A tryptophan on one of the target's strands sits amid the site considered here, between a serine-rich loop and a run of polar side chains. The target is a DUF5753 domain-containing protein from Actinospica acidithermotolerans, possibly a single domain of it, and the binder is an antibody Fv. All structures and binding effects described here are computed, not measured.

Target sequence: MVHTVRLVGADVSLIRLHRSGSNPSRWRQEHLEVVLDSSDLFAELCGGCGLPMLERIDPYGSLMLSSAEMDQFVTELSGLRQREKARFSGELFDRIEQLARRCSADSDLQLRIDGD

Starting design: VH: QVQLVQSGAEVKKPGASVKVSCKASGYTFTDYAIHWVRQAPGQGLEWMGTIIVLIALTNYAQKFQGRVSMTRDTSTSTVYMELSSLRYEDTAVYYCARVSYRDTGYEITLYISENMYWGQGTLVTVSS VL: QSVLTQPASVSGSPGQSITISCTGTSSNIGGFDDVSWYQQHPGKAPKLMIYEVSKRPSGVSSRFSGSKSGNTASLTISGLQAEDEADYYCFSPSTNGEYVFGGGTKLTVL

Predicted starting complex, target first:
Amino acid sequence: MVHTVRLVGADVSLIRLHRSGSNPSRWRQEHLEVVLDSSDLFAELCGGCGLPMLERIDPYGSLMLSSAEMDQFVTELSGLRQREKARFSGELFDRIEQLARRCSADSDLQLRIDGD
Amino acid sequence: QVQLVQSGAEVKKPGASVKVSCKASGYTFTDYAIHWVRQAPGQGLEWMGTIIVLIALTNYAQKFQGRVSMTRDTSTSTVYMELSSLRYEDTAVYYCARVSYRDTGYEITLYISENMYWGQGTLVTVSS
Amino acid sequence: QSVLTQPASVSGSPGQSITISCTGTSSNIGGFDDVSWYQQHPGKAPKLMIYEVSKRPSGVSSRFSGSKSGNTASLTISGLQAEDEADYYCFSPSTNGEYVFGGGTKLTVL
Repeated sequence: MVHTVRLVGADVSLIRLHRSGSNPSRWRQEHLEVVLDSSDLFAELCGGCGLPMLERIDPYGSLMLSSAEMDQFVTELSGLRQREKARFSGELFDRIEQLARRCSADSDLQLRIDGD
Repeated sequence: QVQLVQSGAEVKKPGASVKVSCKASGYTFTDYAIHWVRQAPGQGLEWMGTIIVLIALTNYAQKFQGRVSMTRDTSTSTVYMELSSLRYEDTAVYYCARVSYRDTGYEITLYISENMYWGQGTLVTVSS
Repeated sequence: QSVLTQPASVSGSPGQSITISCTGTSSNIGGFDDVSWYQQHPGKAPKLMIYEVSKRPSGVSSRFSGSKSGNTASLTISGLQAEDEADYYCFSPSTNGEYVFGGGTKLTVL
């Protein structure tokens, strides 16, 4: 049965974590840049995609990926891009890949992927 | 069932390094942080440092800064604590302990909860 | 030498209540709600008895309770039993960016 379900996007944010200098238990998340999944397409394509890292993306939750995980993320993203290129423009993938490359270059950064 | 299983006892000479492992099972490894705590013979507990496992982010006690390194391997669900330039006073039992955290999207907050579990401890003896 | 001061030892008879204190400053006990207590029997790993000042994990006897007033946290054990004989440690974050344990208290049940 095909069902009109409201899709939720998977926004991709580049995050820097800051220690609270006066509180060892608190880490502030600075959102350096965000790529909005305004059409919900990224979330849709990642769901059930068969790619082990991208499939972890939860449109109703959050996923954080470290700088060290960016090589696999970019590889999977490239594979998804090639497989799905008829369905959306390369601009969304380019922006997400750009955040991933920045994250890869700086071990203090993470990629955060948030659903609704 | 949650378990933290640590590597076996070690005997090291002064000036050497030791790397203690802590293998996690029964939970989502990257959802928690780990405190490393040691206890010299006949002495109290001493916090050494903390690793937020998801992102390998560390906070070390100043006493150990420059000598301690905490890492993890997500493929084996294992955290490691390495202590270098060993001295006789580093003889101790070393423990890993699971620590909870909350994530609001803007702040990560570590806290002790009933979900805390301890490894069995690893005796490291530094002797000539 | 510990930032958090605990009595070195405390004793009580079976059935009595005892209180173990943990005194710090506004930079640790006084400034944080994430204060916890651990029981340790000889040769064993520590066991969490109290977290967040006064909360008790499931499986920990209701004879154990925790509280805090100002810069002092307290662990109270009522109805003392022989198996309560152990070392007890408090634990707190500190504004210097570290975590600190108390020096420990040996509880003897006479």

Numbering is sequential along each chain. Binder residues are marked heavy or light, and unmarked residues are the target's. At the start, heavy CDR-H3 pairs its backbone with the target from S25 to H31, CDR-H2 covers L17, W27 and M64, and the light chain meets the loop from S22 to S25. Each round edits the template, the best design so far.

In round 1, Y to H at heavy position 106, in CDR-H3, seems to leave predicted affinity intact. Histidine keeps the backbone pairing with Q29 but gives up the ring's contact with H31, and heavy T58 loses its hydrogen bond to R19. Neither lost contact appears essential.

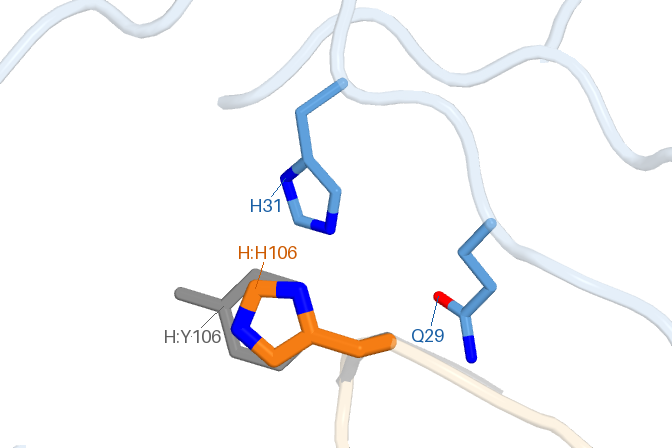
Heavy Y to H at position 106 beside Q29 and H31, with the old side chain gray, the new one orange and target residues blue. Here and below, any dashes link polar atoms that lie close in one sampled model; the discussion ignores those that don't recur across predictions.

In round 2, the variant with G to Y at light position 97, in CDR-L3, is predicted to bind as tightly as the template. Glycine only skims the target loop, whereas tyrosine lies against R19, G21 and S22 and hydrogen-bonds to the loop's backbone. The added contacts bring no net gain, and heavy T58 again releases R19.

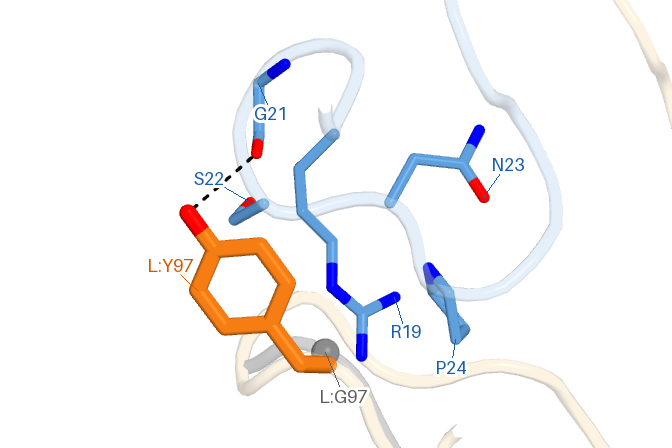
Light G to Y at position 97, with target residues R19 and G21 to P24.

In round 3, with E to Y at heavy position 107 in CDR-H3, the binder's grip is expected to hold. The salt bridge to R26 disappears, and the ring rests against R26 and R28. Aromatic contact with the arginines may substitute for the charge pair.

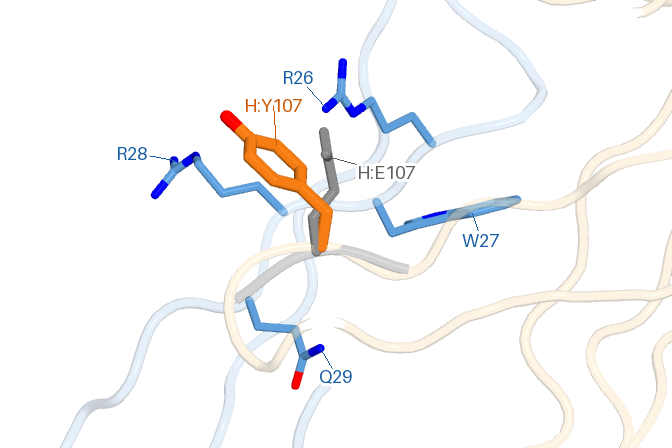
Heavy E to Y at position 107, with target residues R26 to Q29.

In round 4, L to E at heavy position 110, also in CDR-H3, pushes predicted binding downward. Glutamate retains leucine's backbone pairing and contact with S25, but heavy I52 leaves W27 and heavy I55 leaves L17. A carboxylate is probably costly so near the tryptophan, where it may unsettle the hydrophobic packing.

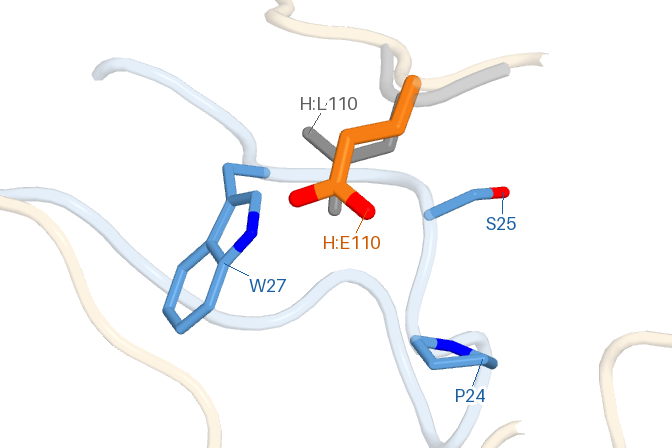
Heavy L to E at position 110, with P24, S25 and W27.

In round 5, Y to F at heavy position 106 appears to leave modelled affinity unchanged. Like histidine, phenylalanine preserves the pairing with Q29 and loses contact with H31. This position seems to contribute mainly through its backbone.

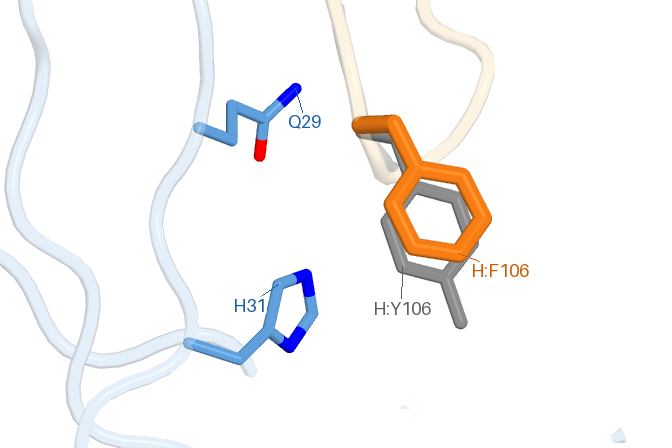
Heavy Y to F at position 106, with Q29 and H31.

In round 6, the variant with T to I at light position 95, in CDR-L3, is computed to bind as well as the template. Threonine rests against S22, while isoleucine only grazes S22 and N23. Light G97 gains a backbone hydrogen bond with S22, which may compensate.

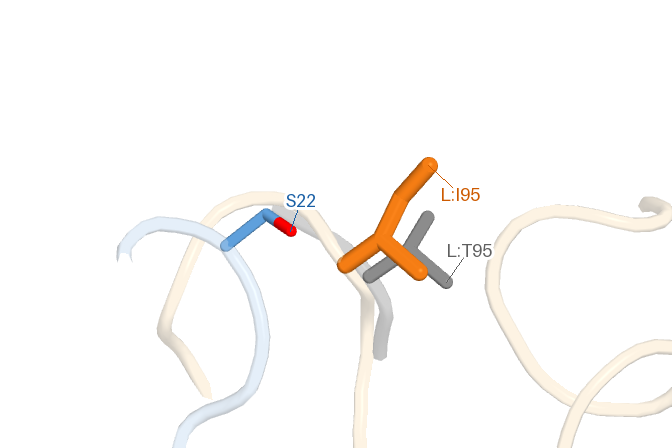
Light T to I at position 95, with S22.

Round 7 combines E to D at heavy position 107, L to V at heavy position 110 and F to Q at light position 32 in CDR-L1, and the predicted hold loosens greatly. Aspartate keeps the R26 salt bridge. Valine keeps the backbone pairing with S25 but moves its side-chain contact to W27, and glutamine largely abandons N23. Light Y99 also loses its hydrogen bond to the P24 backbone. A poorer fit around the target loop is plausible, but no single edit can be blamed.

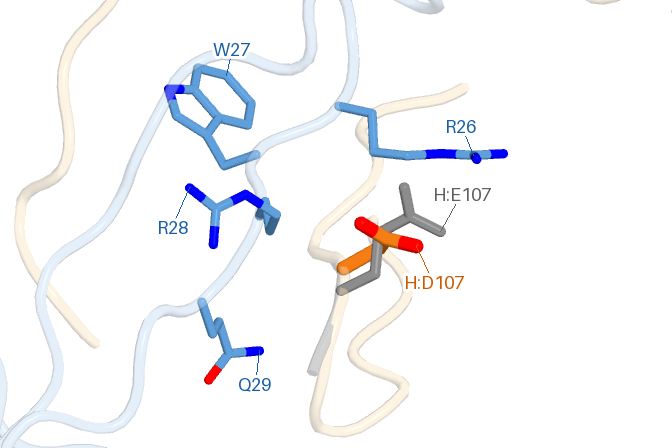
Heavy E to D at position 107, with target residues R26 to Q29.

In round 8, D to A at heavy position 103 and I to F at heavy position 108, both in CDR-H3, together with T to H at light position 95, move predicted binding neither way. Alanine forfeits the Q29 hydrogen bond and R112 salt bridge and touches M64. Phenylalanine adds L17 and M64 to the isoleucine's contacts with W27 and Q29, and light H95 makes a backbone hydrogen bond to S22. Gains may offset losses, though the edits cannot be separated here.

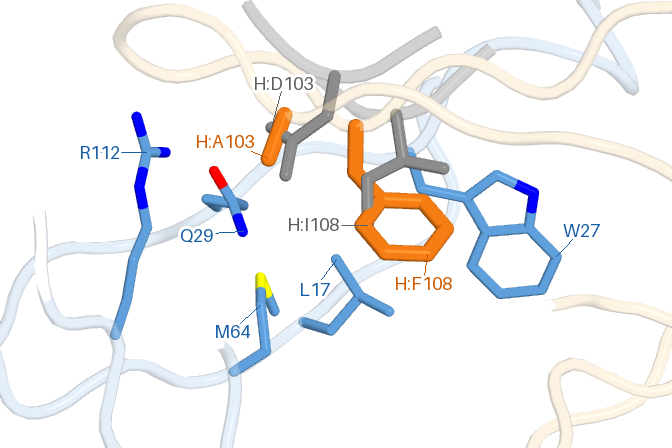
Heavy I to F at position 108 and D to A at position 103, with L17, W27, Q29, M64 and R112.

In round 9, L to F at heavy position 110 seems to enhance predicted affinity. Phenylalanine maintains the pairing and contact with S25 and also reaches W27, which heavy N59 now touches as heavy I108 withdraws its side chain. Valine also reached W27 in round 7, so the benefit probably depends on the broad aromatic surface more than on contact alone. This variant becomes the template.

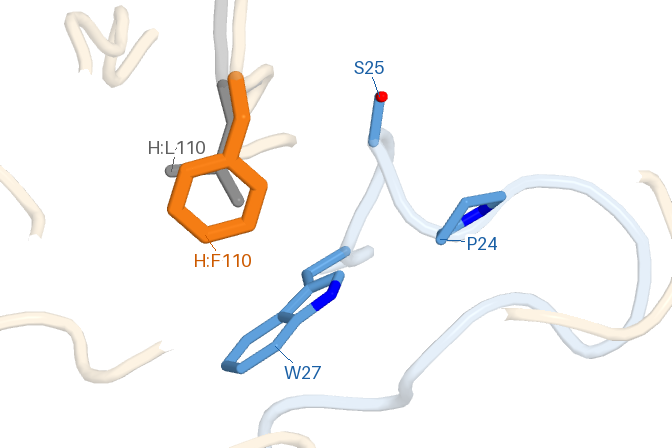
Heavy L to F at position 110, with P24, S25 and W27.

In round 10, the variant with I to F at heavy position 108, now made alone, is predicted to bind no more or less tightly than the template. In this template isoleucine touches L17, and the ring extends that to W27, Q29 and M64, while heavy I55 loses Q110. The backbone pairing with W27 persists. The extra bulk fits without evident benefit and is not retained.

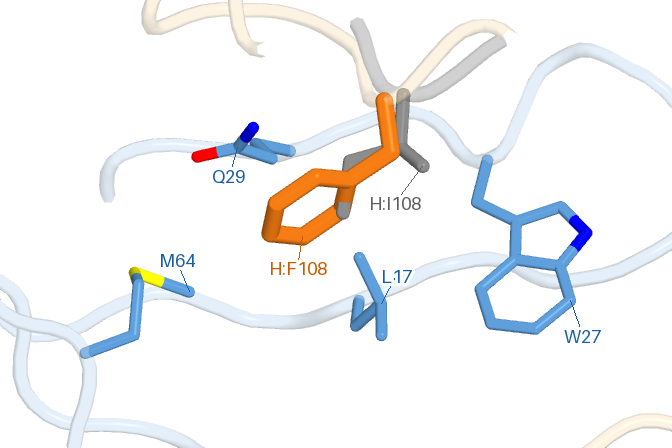
Heavy I to F at position 108, with L17, W27, Q29 and M64.

In round 11, given S to G at light position 94 in CDR-L3, the modelled grip stays as it is. Both residues make only glancing contact with the loop around S22 and P24, so the serine hydroxyl probably contributes little.

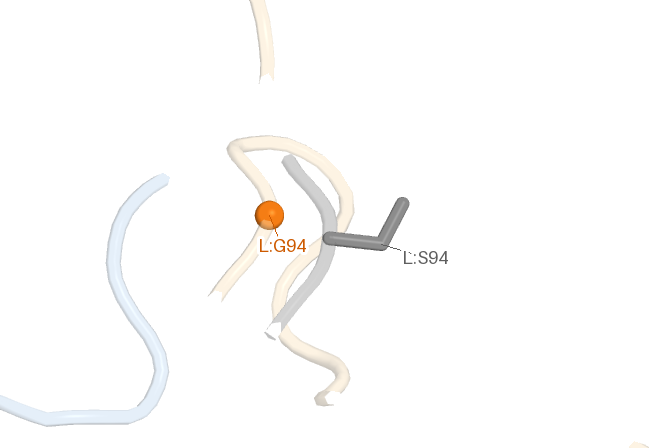
Light S to G at position 94, with no target residue near enough to be drawn.

In round 12, L to M at heavy position 54, in CDR-H2, pushes predicted binding upward. The template's leucine only brushes M64 and E69, whereas methionine settles against L63 and M64. Heavy I55 gains L65, and heavy R72, in the framework, forms a salt bridge with the helical E69. The longer, flexible side chain may seat the loop better on this hydrophobic strand. The edit joins the template.

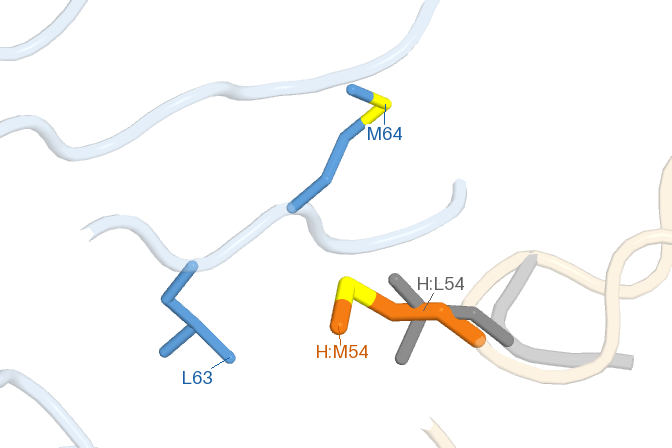
Heavy L to M at position 54, with L63 and M64.

In round 13, T to S at heavy position 109, in CDR-H3, appears to diminish computed affinity. Both residues lie at the fringe of S25 and R26, so the contacts do not explain the loss. Threonine's β-branching may help keep this stretch extended for backbone pairing.

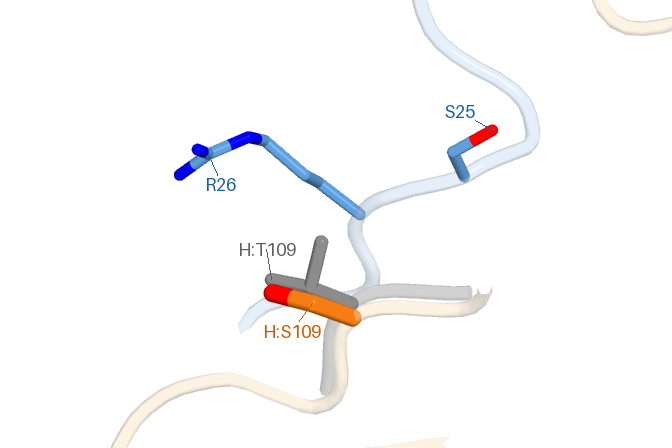
Heavy T to S at position 109, with S25 and R26.

In round 14, the variant with I to L at heavy position 52 and L to I at heavy position 57, both in CDR-H2, plus G to D at light position 97, is predicted to bind more tightly than the template. Heavy L52 remains on W27, and heavy I57 keeps L17 and W27 but releases R19. Light D97 lies against G21 and hydrogen-bonds to its backbone, replacing the glycine's backbone pairing. Heavy I108 regains Q29. Refined hydrophobic fit or the new polar contact could be responsible, and all three edits enter the template together.

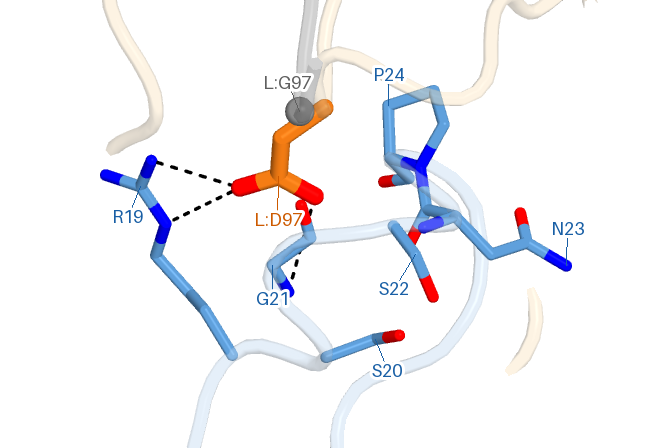
Light G to D at position 97, with target residues R19 to P24.

In round 15, with Y to G at light position 99 in CDR-L3, the hold is expected to loosen sharply. Tyrosine lies against P24 and hydrogen-bonds to its backbone and to S25, while glycine makes no lasting contact. Light D97 also loses its bond to G21, and heavy L52 leaves W27. The tyrosine likely anchors the target loop and supports neighbouring contacts, and it stays.

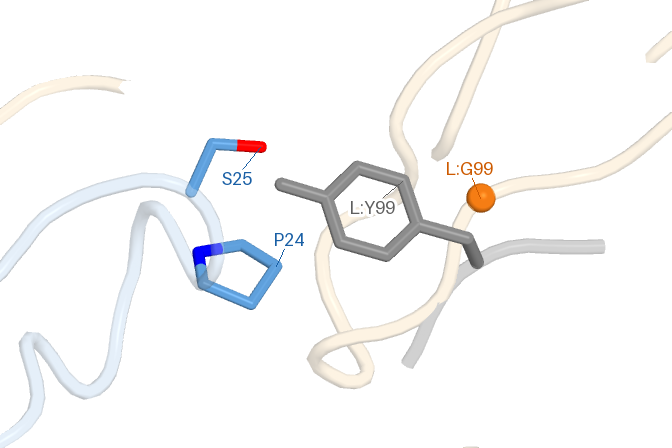
Light Y to G at position 99, with P24 and S25.

The best design overall is that of round 14, carrying heavy L52, M54, I57 and F110 and light D97. Its modelled interface is confident, and it is predicted to bind far better than the start.

Final design: VH: QVQLVQSGAEVKKPGASVKVSCKASGYTFTDYAIHWVRQAPGQGLEWMGTILVMIAITNYAQKFQGRVSMTRDTSTSTVYMELSSLRYEDTAVYYCARVSYRDTGYEITFYISENMYWGQGTLVTVSS VL: QSVLTQPASVSGSPGQSITISCTGTSSNIGGFDDVSWYQQHPGKAPKLMIYEVSKRPSGVSSRFSGSKSGNTASLTISGLQAEDEADYYCFSPSTNDEYVFGGGTKLTVL

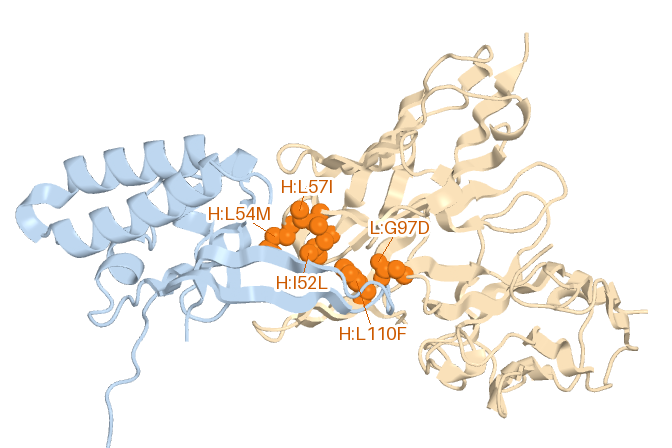
The final complex, with the target pale blue, the binder pale orange and side chains that differ from the start as orange spheres.

The predictions favor a binder that pairs the backbone of heavy positions 106, 108 and 110 with Q29, W27 and S25, and surrounds W27 with nonpolar side chains: an aromatic ring at heavy 110 and aliphatic residues at heavy 52 and 57. They also favor methionine at heavy 54 against L63 and M64, threonine at heavy 109, and tyrosine at light 99, whose ring and hydroxyl suit P24 and S25. Aspartate at light 97 is supported only alongside its companion edits.

Heavy 106, 107 and 108 and light 94 and 95 tolerate the substitutions tried, and neither added contacts nor a salt bridge to R26 assures a predicted gain. The predictions argue against a negative charge at heavy 110, trimming heavy 109 to serine, removing the light 99 side chain, and shortening heavy 107 and 110 while also replacing light F32.